Biochemist: The target is the ribosomal silencing factor RsfS from a Bacillota bacterium: MKPEQVAALVAKSALDKKAEDVVILDMQELPPMTDYFVICTANNNLHQRAVRDEIIARTKEAGIKLRHREDGEGSRWVLLDYGDVVVHIFQQAEREFYALERLWGDAPKLAVSP

The starting minibinder is: SPYEAAKPQLRLFHRRFQEAVKEGDVSAARFWLANIRHLARKQDAPELKEFIEDYIAENQVEYDALEAAARQ

Structural biologist: Every structure and outcome here is computed, with nothing measured in a lab.

Biochemist: The first step is H38Q in the binder's second helix, where the histidine rests against the target's M33, D81 and V86. Is the binder predicted to become less effective?

Structural biologist: No, more effective, and Q38 is carried forward. The glutamine hydrogen bonds to the target's D81. That bond may help, or the flexible side chain may simply fit better than the ring.

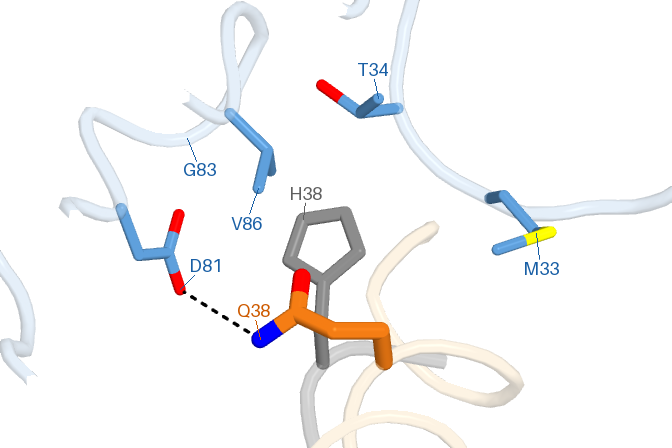
H38Q near the target's M33, D81 and V86, with the old side chain gray, the new one orange and target residues blue. These views use one predicted model apiece and draw its polar contacts as dashes; the description keeps to bonds found in a majority of the models.

Biochemist: Next come Q9A, F31E and N35A together. Q9 touches the target's W104, F31 nestles among its W77, F90, Y98 and L100, and N35 grazes its H88 and L100. True or false: predicted affinity rises.

Structural biologist: False; it falls, and the set is dropped. The binder adopts a different pose, with A9 on the target's W77 and L79, E31 on its P31 and M33, and A35 on its W104. A carboxylate probably suits the hydrophobic site of F31 poorly, but no single substitution can be blamed.

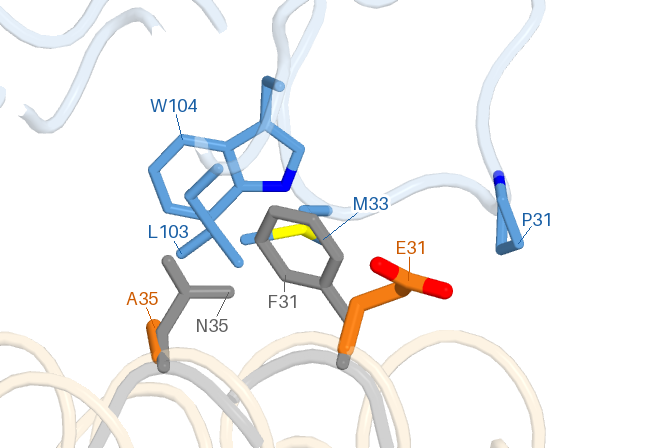
F31E and N35A with the target's P31, M33, L103 and W104, the old binder overlaid on the new pose.

Biochemist: Now A28M, W32L and Q38H. A28 and W32 both lean on the target's Y98, A28 also makes a backbone hydrogen bond to it, and Q38 bonds to the target's D81. Do these improve predicted binding, or are they a liability?

Structural biologist: A large liability, and no reliable placement emerges for the binder. Two contacts with Y98 change as the less favorable histidine returns, so their effects can't be separated.

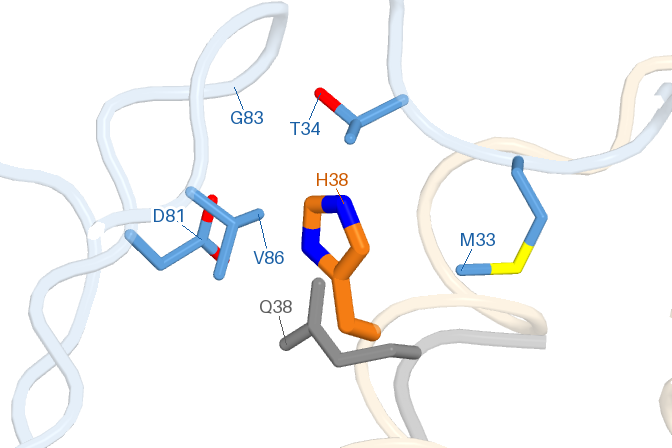
Q38H beside the target's M33, D81 and V86.

Biochemist: Take A28L alone, replacing that alanine against the target's Y98. What is the expected impact on binding strength?

Structural biologist: It decreases sharply, and the model can't settle on a pose. I infer that the helix approaches Y98 too closely to fit a bigger side chain while keeping the backbone hydrogen bond. That could apply to the methionine too.

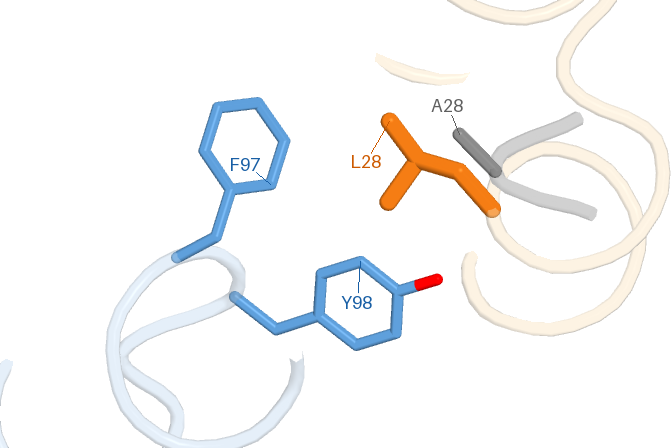
A28L next to the target's F97 and Y98.

Biochemist: Q38Y replaces the glutamine bonded to the target's D81. Is this variant predicted to bind worse than the best design so far?

Structural biologist: No, about equally, so Q38 stays. The tyrosine lies against the target's V86. The binder's K42 gains a salt bridge to the target's D84, while its L39 loses touch with the target's M33. These gains and losses may cancel.

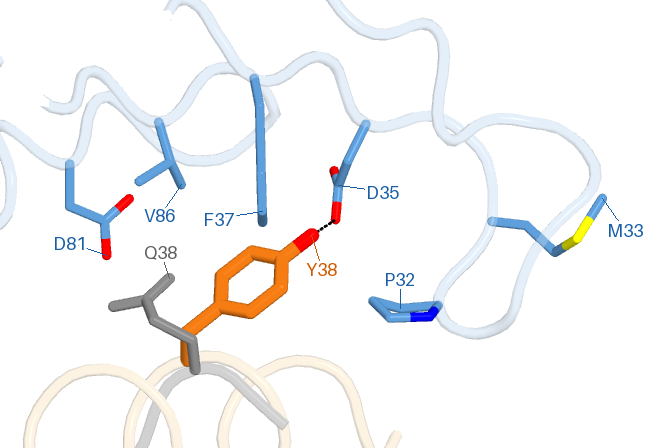
Q38Y among the target's M33, D81 and V86.

Biochemist: The next step combines P2E, A28V and F31E. P2 only brushes the target's P32, A28 sits on its Y98, and F31 fills its hydrophobic patch. Is the modelled binder less effective?

Structural biologist: Yes, much less, with no trustworthy pose. A branched residue in a tight spot and a charge among aromatic rings are both plausible causes, but this step isolates neither.

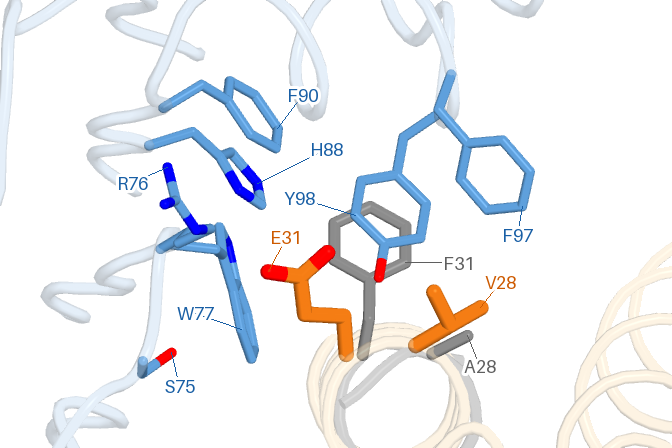
F31E and A28V overlaid on the earlier design's pose, near the target's W77, F90 and Y98.

Biochemist: Consider F31D, L39W and A40I. F31 contacts the target's W77, F90, Y98 and L100, L39 meets its M33, and A40 hardly reaches its P32. True or false: computed affinity goes up.

Structural biologist: False; it drops steeply, and the binder's position becomes uncertain. Aspartate would be costly to bury where the phenyl ring sits, though the two bulkier residues could also interfere.

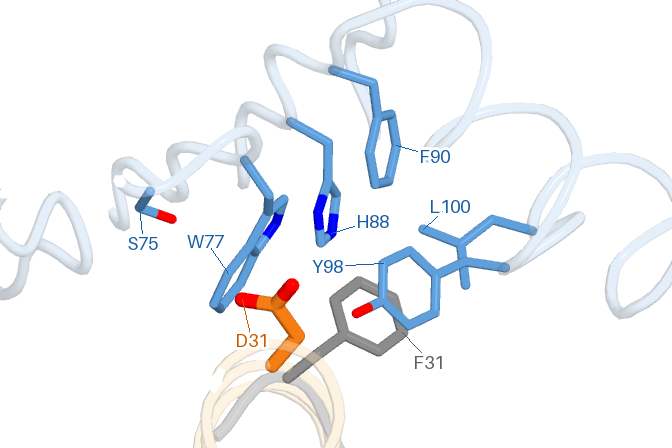
F31D overlaid on the earlier design's pose, with the target's W77, F90, Y98 and L100.

Biochemist: What about F31Q by itself, in that same cluster of target residues? Is it a predicted improvement or a liability?

Structural biologist: A severe liability, leaving no convincing pose. Glutamine is uncharged, so charge isn't needed to spoil this site. The likelier problem, shared with glutamate and aspartate, is that a polar group replaces a ring that packs against aromatic and aliphatic side chains.

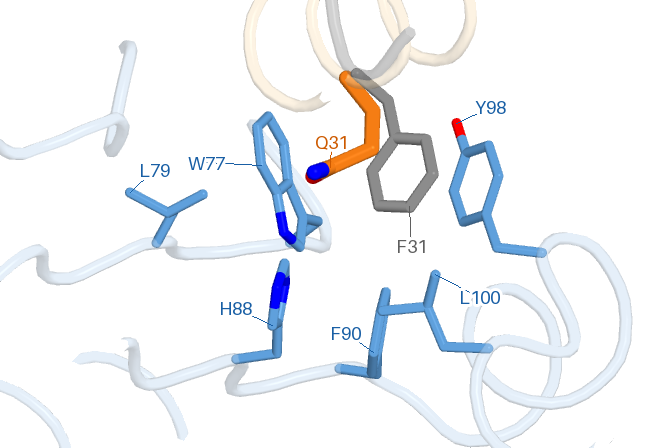
F31Q overlaid on the earlier design's pose, among the target's W77, F90, Y98 and L100.

Biochemist: Q38M swaps the amide bonded to the target's D81 for a thioether. How does predicted binding strength respond?

Structural biologist: It is essentially unaffected, and we keep glutamine. Methionine touches the target's V86, and the binder's K42 again pairs with the target's D84. As with tyrosine, other contacts seem able to replace the hydrogen bond. The contacts don't explain why histidine, which also reaches V86, fares worse.

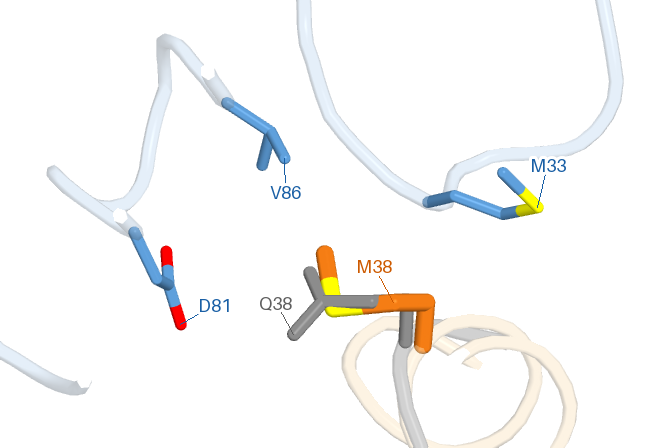
Q38M with the target's M33, D81 and V86.

Biochemist: W32Y changes the binder's tryptophan lying on the target's Y98. Is the variant expected to bind worse?

Structural biologist: No, about the same, so W32 remains. Tyrosine keeps the contact with Y98, although the bond from the binder's Q38 to the target's D81 disappears. A smaller aromatic ring apparently serves here.

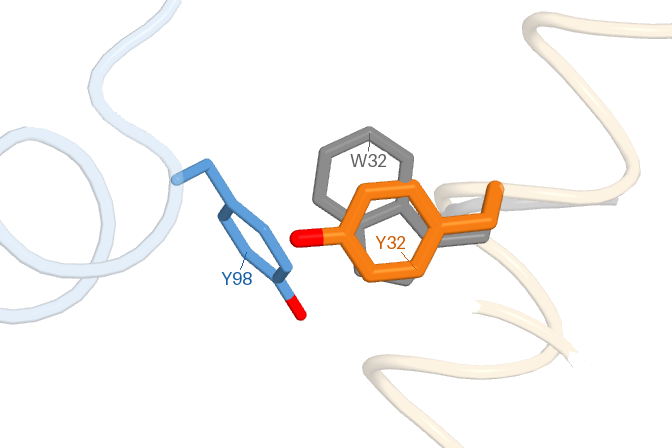
W32Y against the target's Y98.

Biochemist: Now K42R, toward the end of the second helix. The lysine touches the target's P32 and M33 and forms a salt bridge with its D35. Does the prediction make the binder less effective?

Structural biologist: No, far more effective, and this becomes the best design so far. Arginine lies along the target's M33 and T34 and bridges to both its D35 and D84. The broad guanidinium group can engage two carboxylates, which probably ties those two loops to the binder.

Other contacts shift too. The binder's Q38 trades the target's D81 for the backbone of its M33, the binder's F13 moves from the target's L103 to M33, and the binder's R41 gains the target's H68.

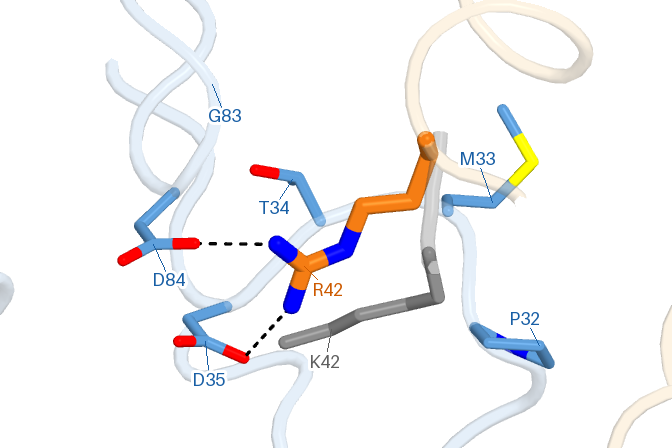
K42R with the target's M33, T34, D35 and D84.

Biochemist: In that design, R41 rests on the target's H68 and forms a salt bridge with its D81. True or false: R41W boosts predicted affinity.

Structural biologist: False; it goes down a long way, and R41 stays. Tryptophan still touches both target residues, but it can't form the salt bridge. The acidic D81 seems to need a positive partner more than added bulk.

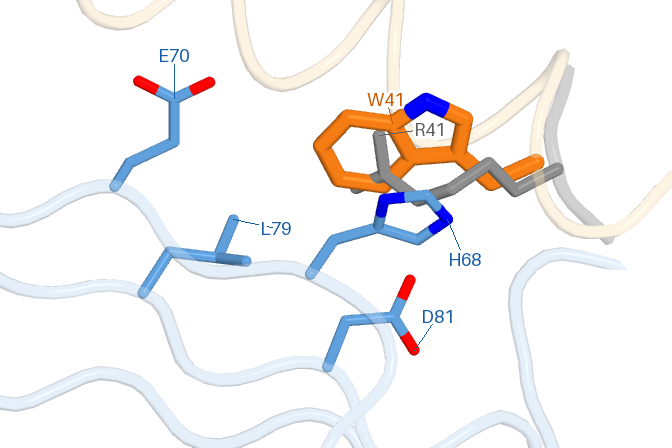
R41W near the target's H68 and D81.

Biochemist: L12M is in the first helix, where the leucine contacts the target's L103. Does it help or hurt modelled binding?

Structural biologist: Neither; it's neutral and isn't kept. Methionine reaches the target's W104 as well as L103, and the binder's W32 picks up L103. Either hydrophobic side chain seems adequate, and the extra contacts bring no clear gain.

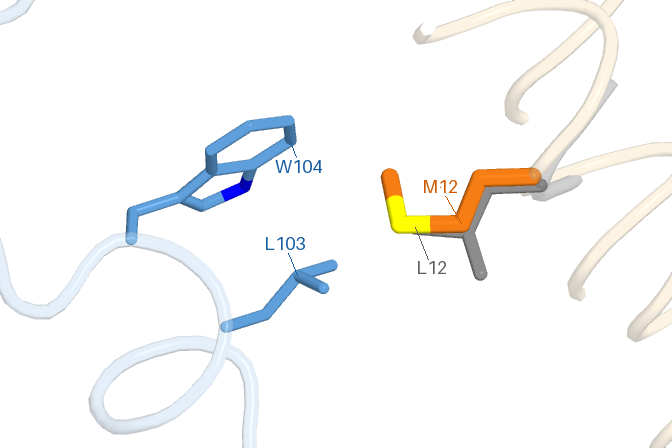
L12M beside the target's L103 and W104.

Biochemist: Take F31Q again, now with R42 present. Here F31 touches the target's W77, H88, F90, Y98 and L100. What happens to computed binding strength?

Structural biologist: It decreases greatly, again without a dependable pose. The salt bridges from R42 apparently can't make up for the missing ring, which suggests that F31 anchors the interface.

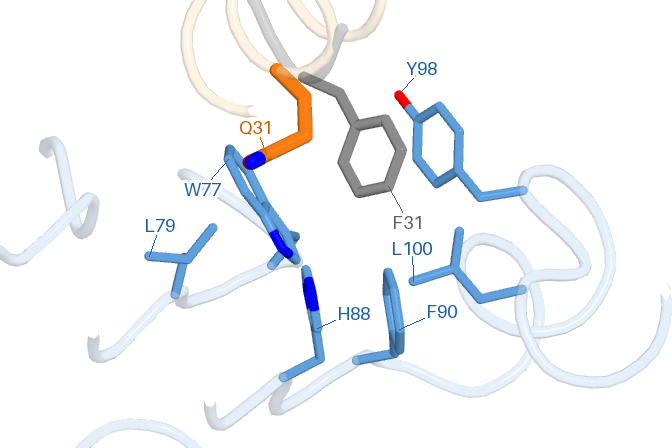
F31Q overlaid on the earlier design's pose, with the target's W77, H88, F90, Y98 and L100.

Biochemist: L39V shortens a binder side chain that meets the target's M33. Is it predicted to bind worse?

Structural biologist: No, about equally, and L39 is retained. Valine still reaches M33, and the binder's P2 comes against the target's P32. A modest hydrophobic side chain looks sufficient.

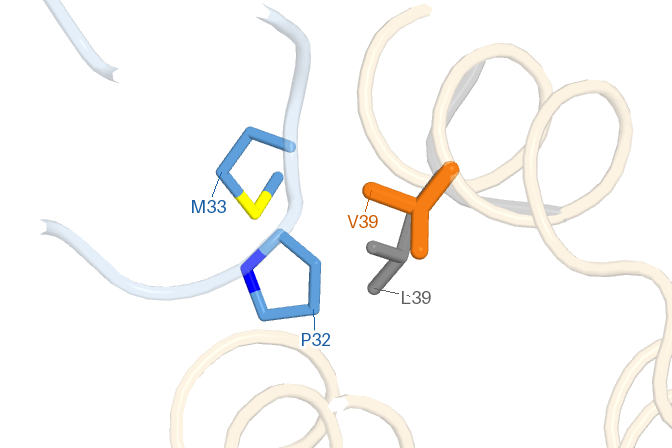
L39V near the target's P32 and M33.

Biochemist: Next are A5D, R37K and I56V, one in each helix. A5 touches the target's P32, while R37 and I56 have no lasting contact with the target. Is the binder expected to be less effective?

Structural biologist: No, more effective, and all three are carried forward. D5 only skims the target's P31 and P32, K37 and V56 make no consistent contact, and the binder's R30 now rests on the target's W77. The contacts don't really explain the gain, and no one substitution can take the credit.

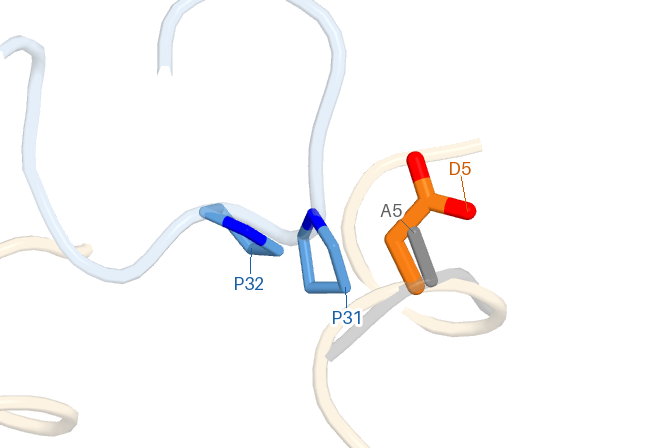
A5D next to the target's P31 and P32.

Biochemist: In this design W32 lies against the target's Y98 and L100. True or false: W32M raises predicted affinity.

Structural biologist: False; it falls markedly, so tryptophan stays. Methionine keeps Y98 but loses L100, while the binder's R42 gains the target's P32. Since tyrosine is tolerated in an earlier design while touching only Y98, I suspect the flat aromatic face is what matters.

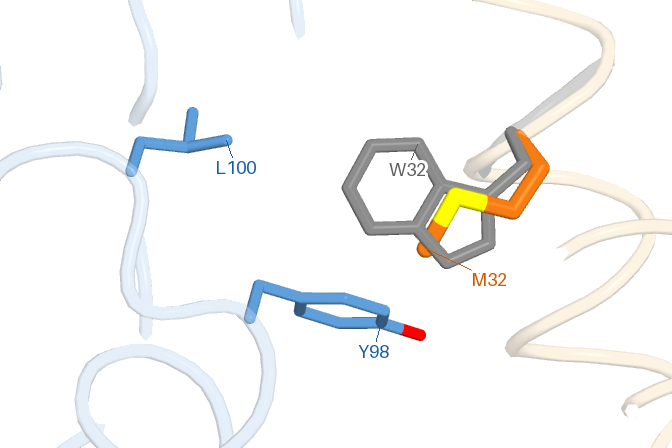
W32M with the target's Y98 and L100.

Biochemist: Which design is best overall?

Structural biologist: The one carrying A5D, R37K, H38Q, K42R and I56V: SPYEDAKPQLRLFHRRFQEAVKEGDVSAARFWLANIKQLARRQDAPELKEFIEDYVAENQVEYDALEAAARQ

It is predicted to bind far better than the starting design, with a confidently modelled interface.

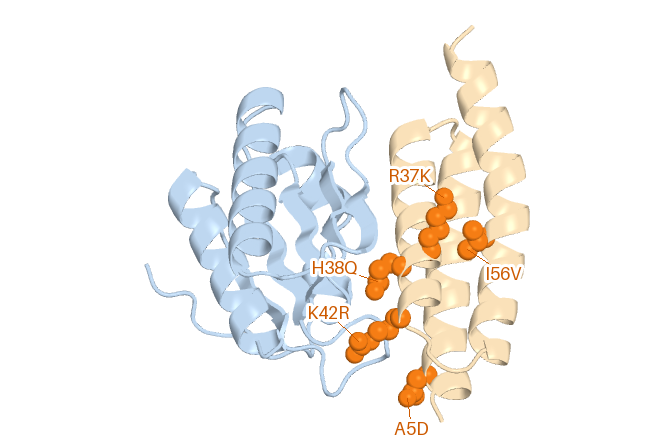
The final complex, with the target pale blue, the binder pale orange and side chains that differ from the start as orange spheres.

Biochemist: So what does this target want from a binder?

Structural biologist: The predictions favor a helix that covers a hydrophobic patch and then meets a group of acidic residues. At the patch, they favor phenylalanine at binder position 31, among the target's W77, H88, F90, Y98 and L100. Beside it belong a small alanine at 28 and an aromatic residue at 32, both against the target's Y98.

Farther along, they favor arginine at binder position 41 for the target's D81, and at 42 for its D35 and D84. Glutamine suits position 38, although tyrosine and methionine match it when compared in the K42 design. Positions 12 and 39 accept conservative hydrophobic swaps against the target's L103 and M33.

The changes to avoid, by these predictions, are polar or acidic residues at binder position 31, bulk at 28, and losing the aromatic ring at 32 or the positive charge at 41.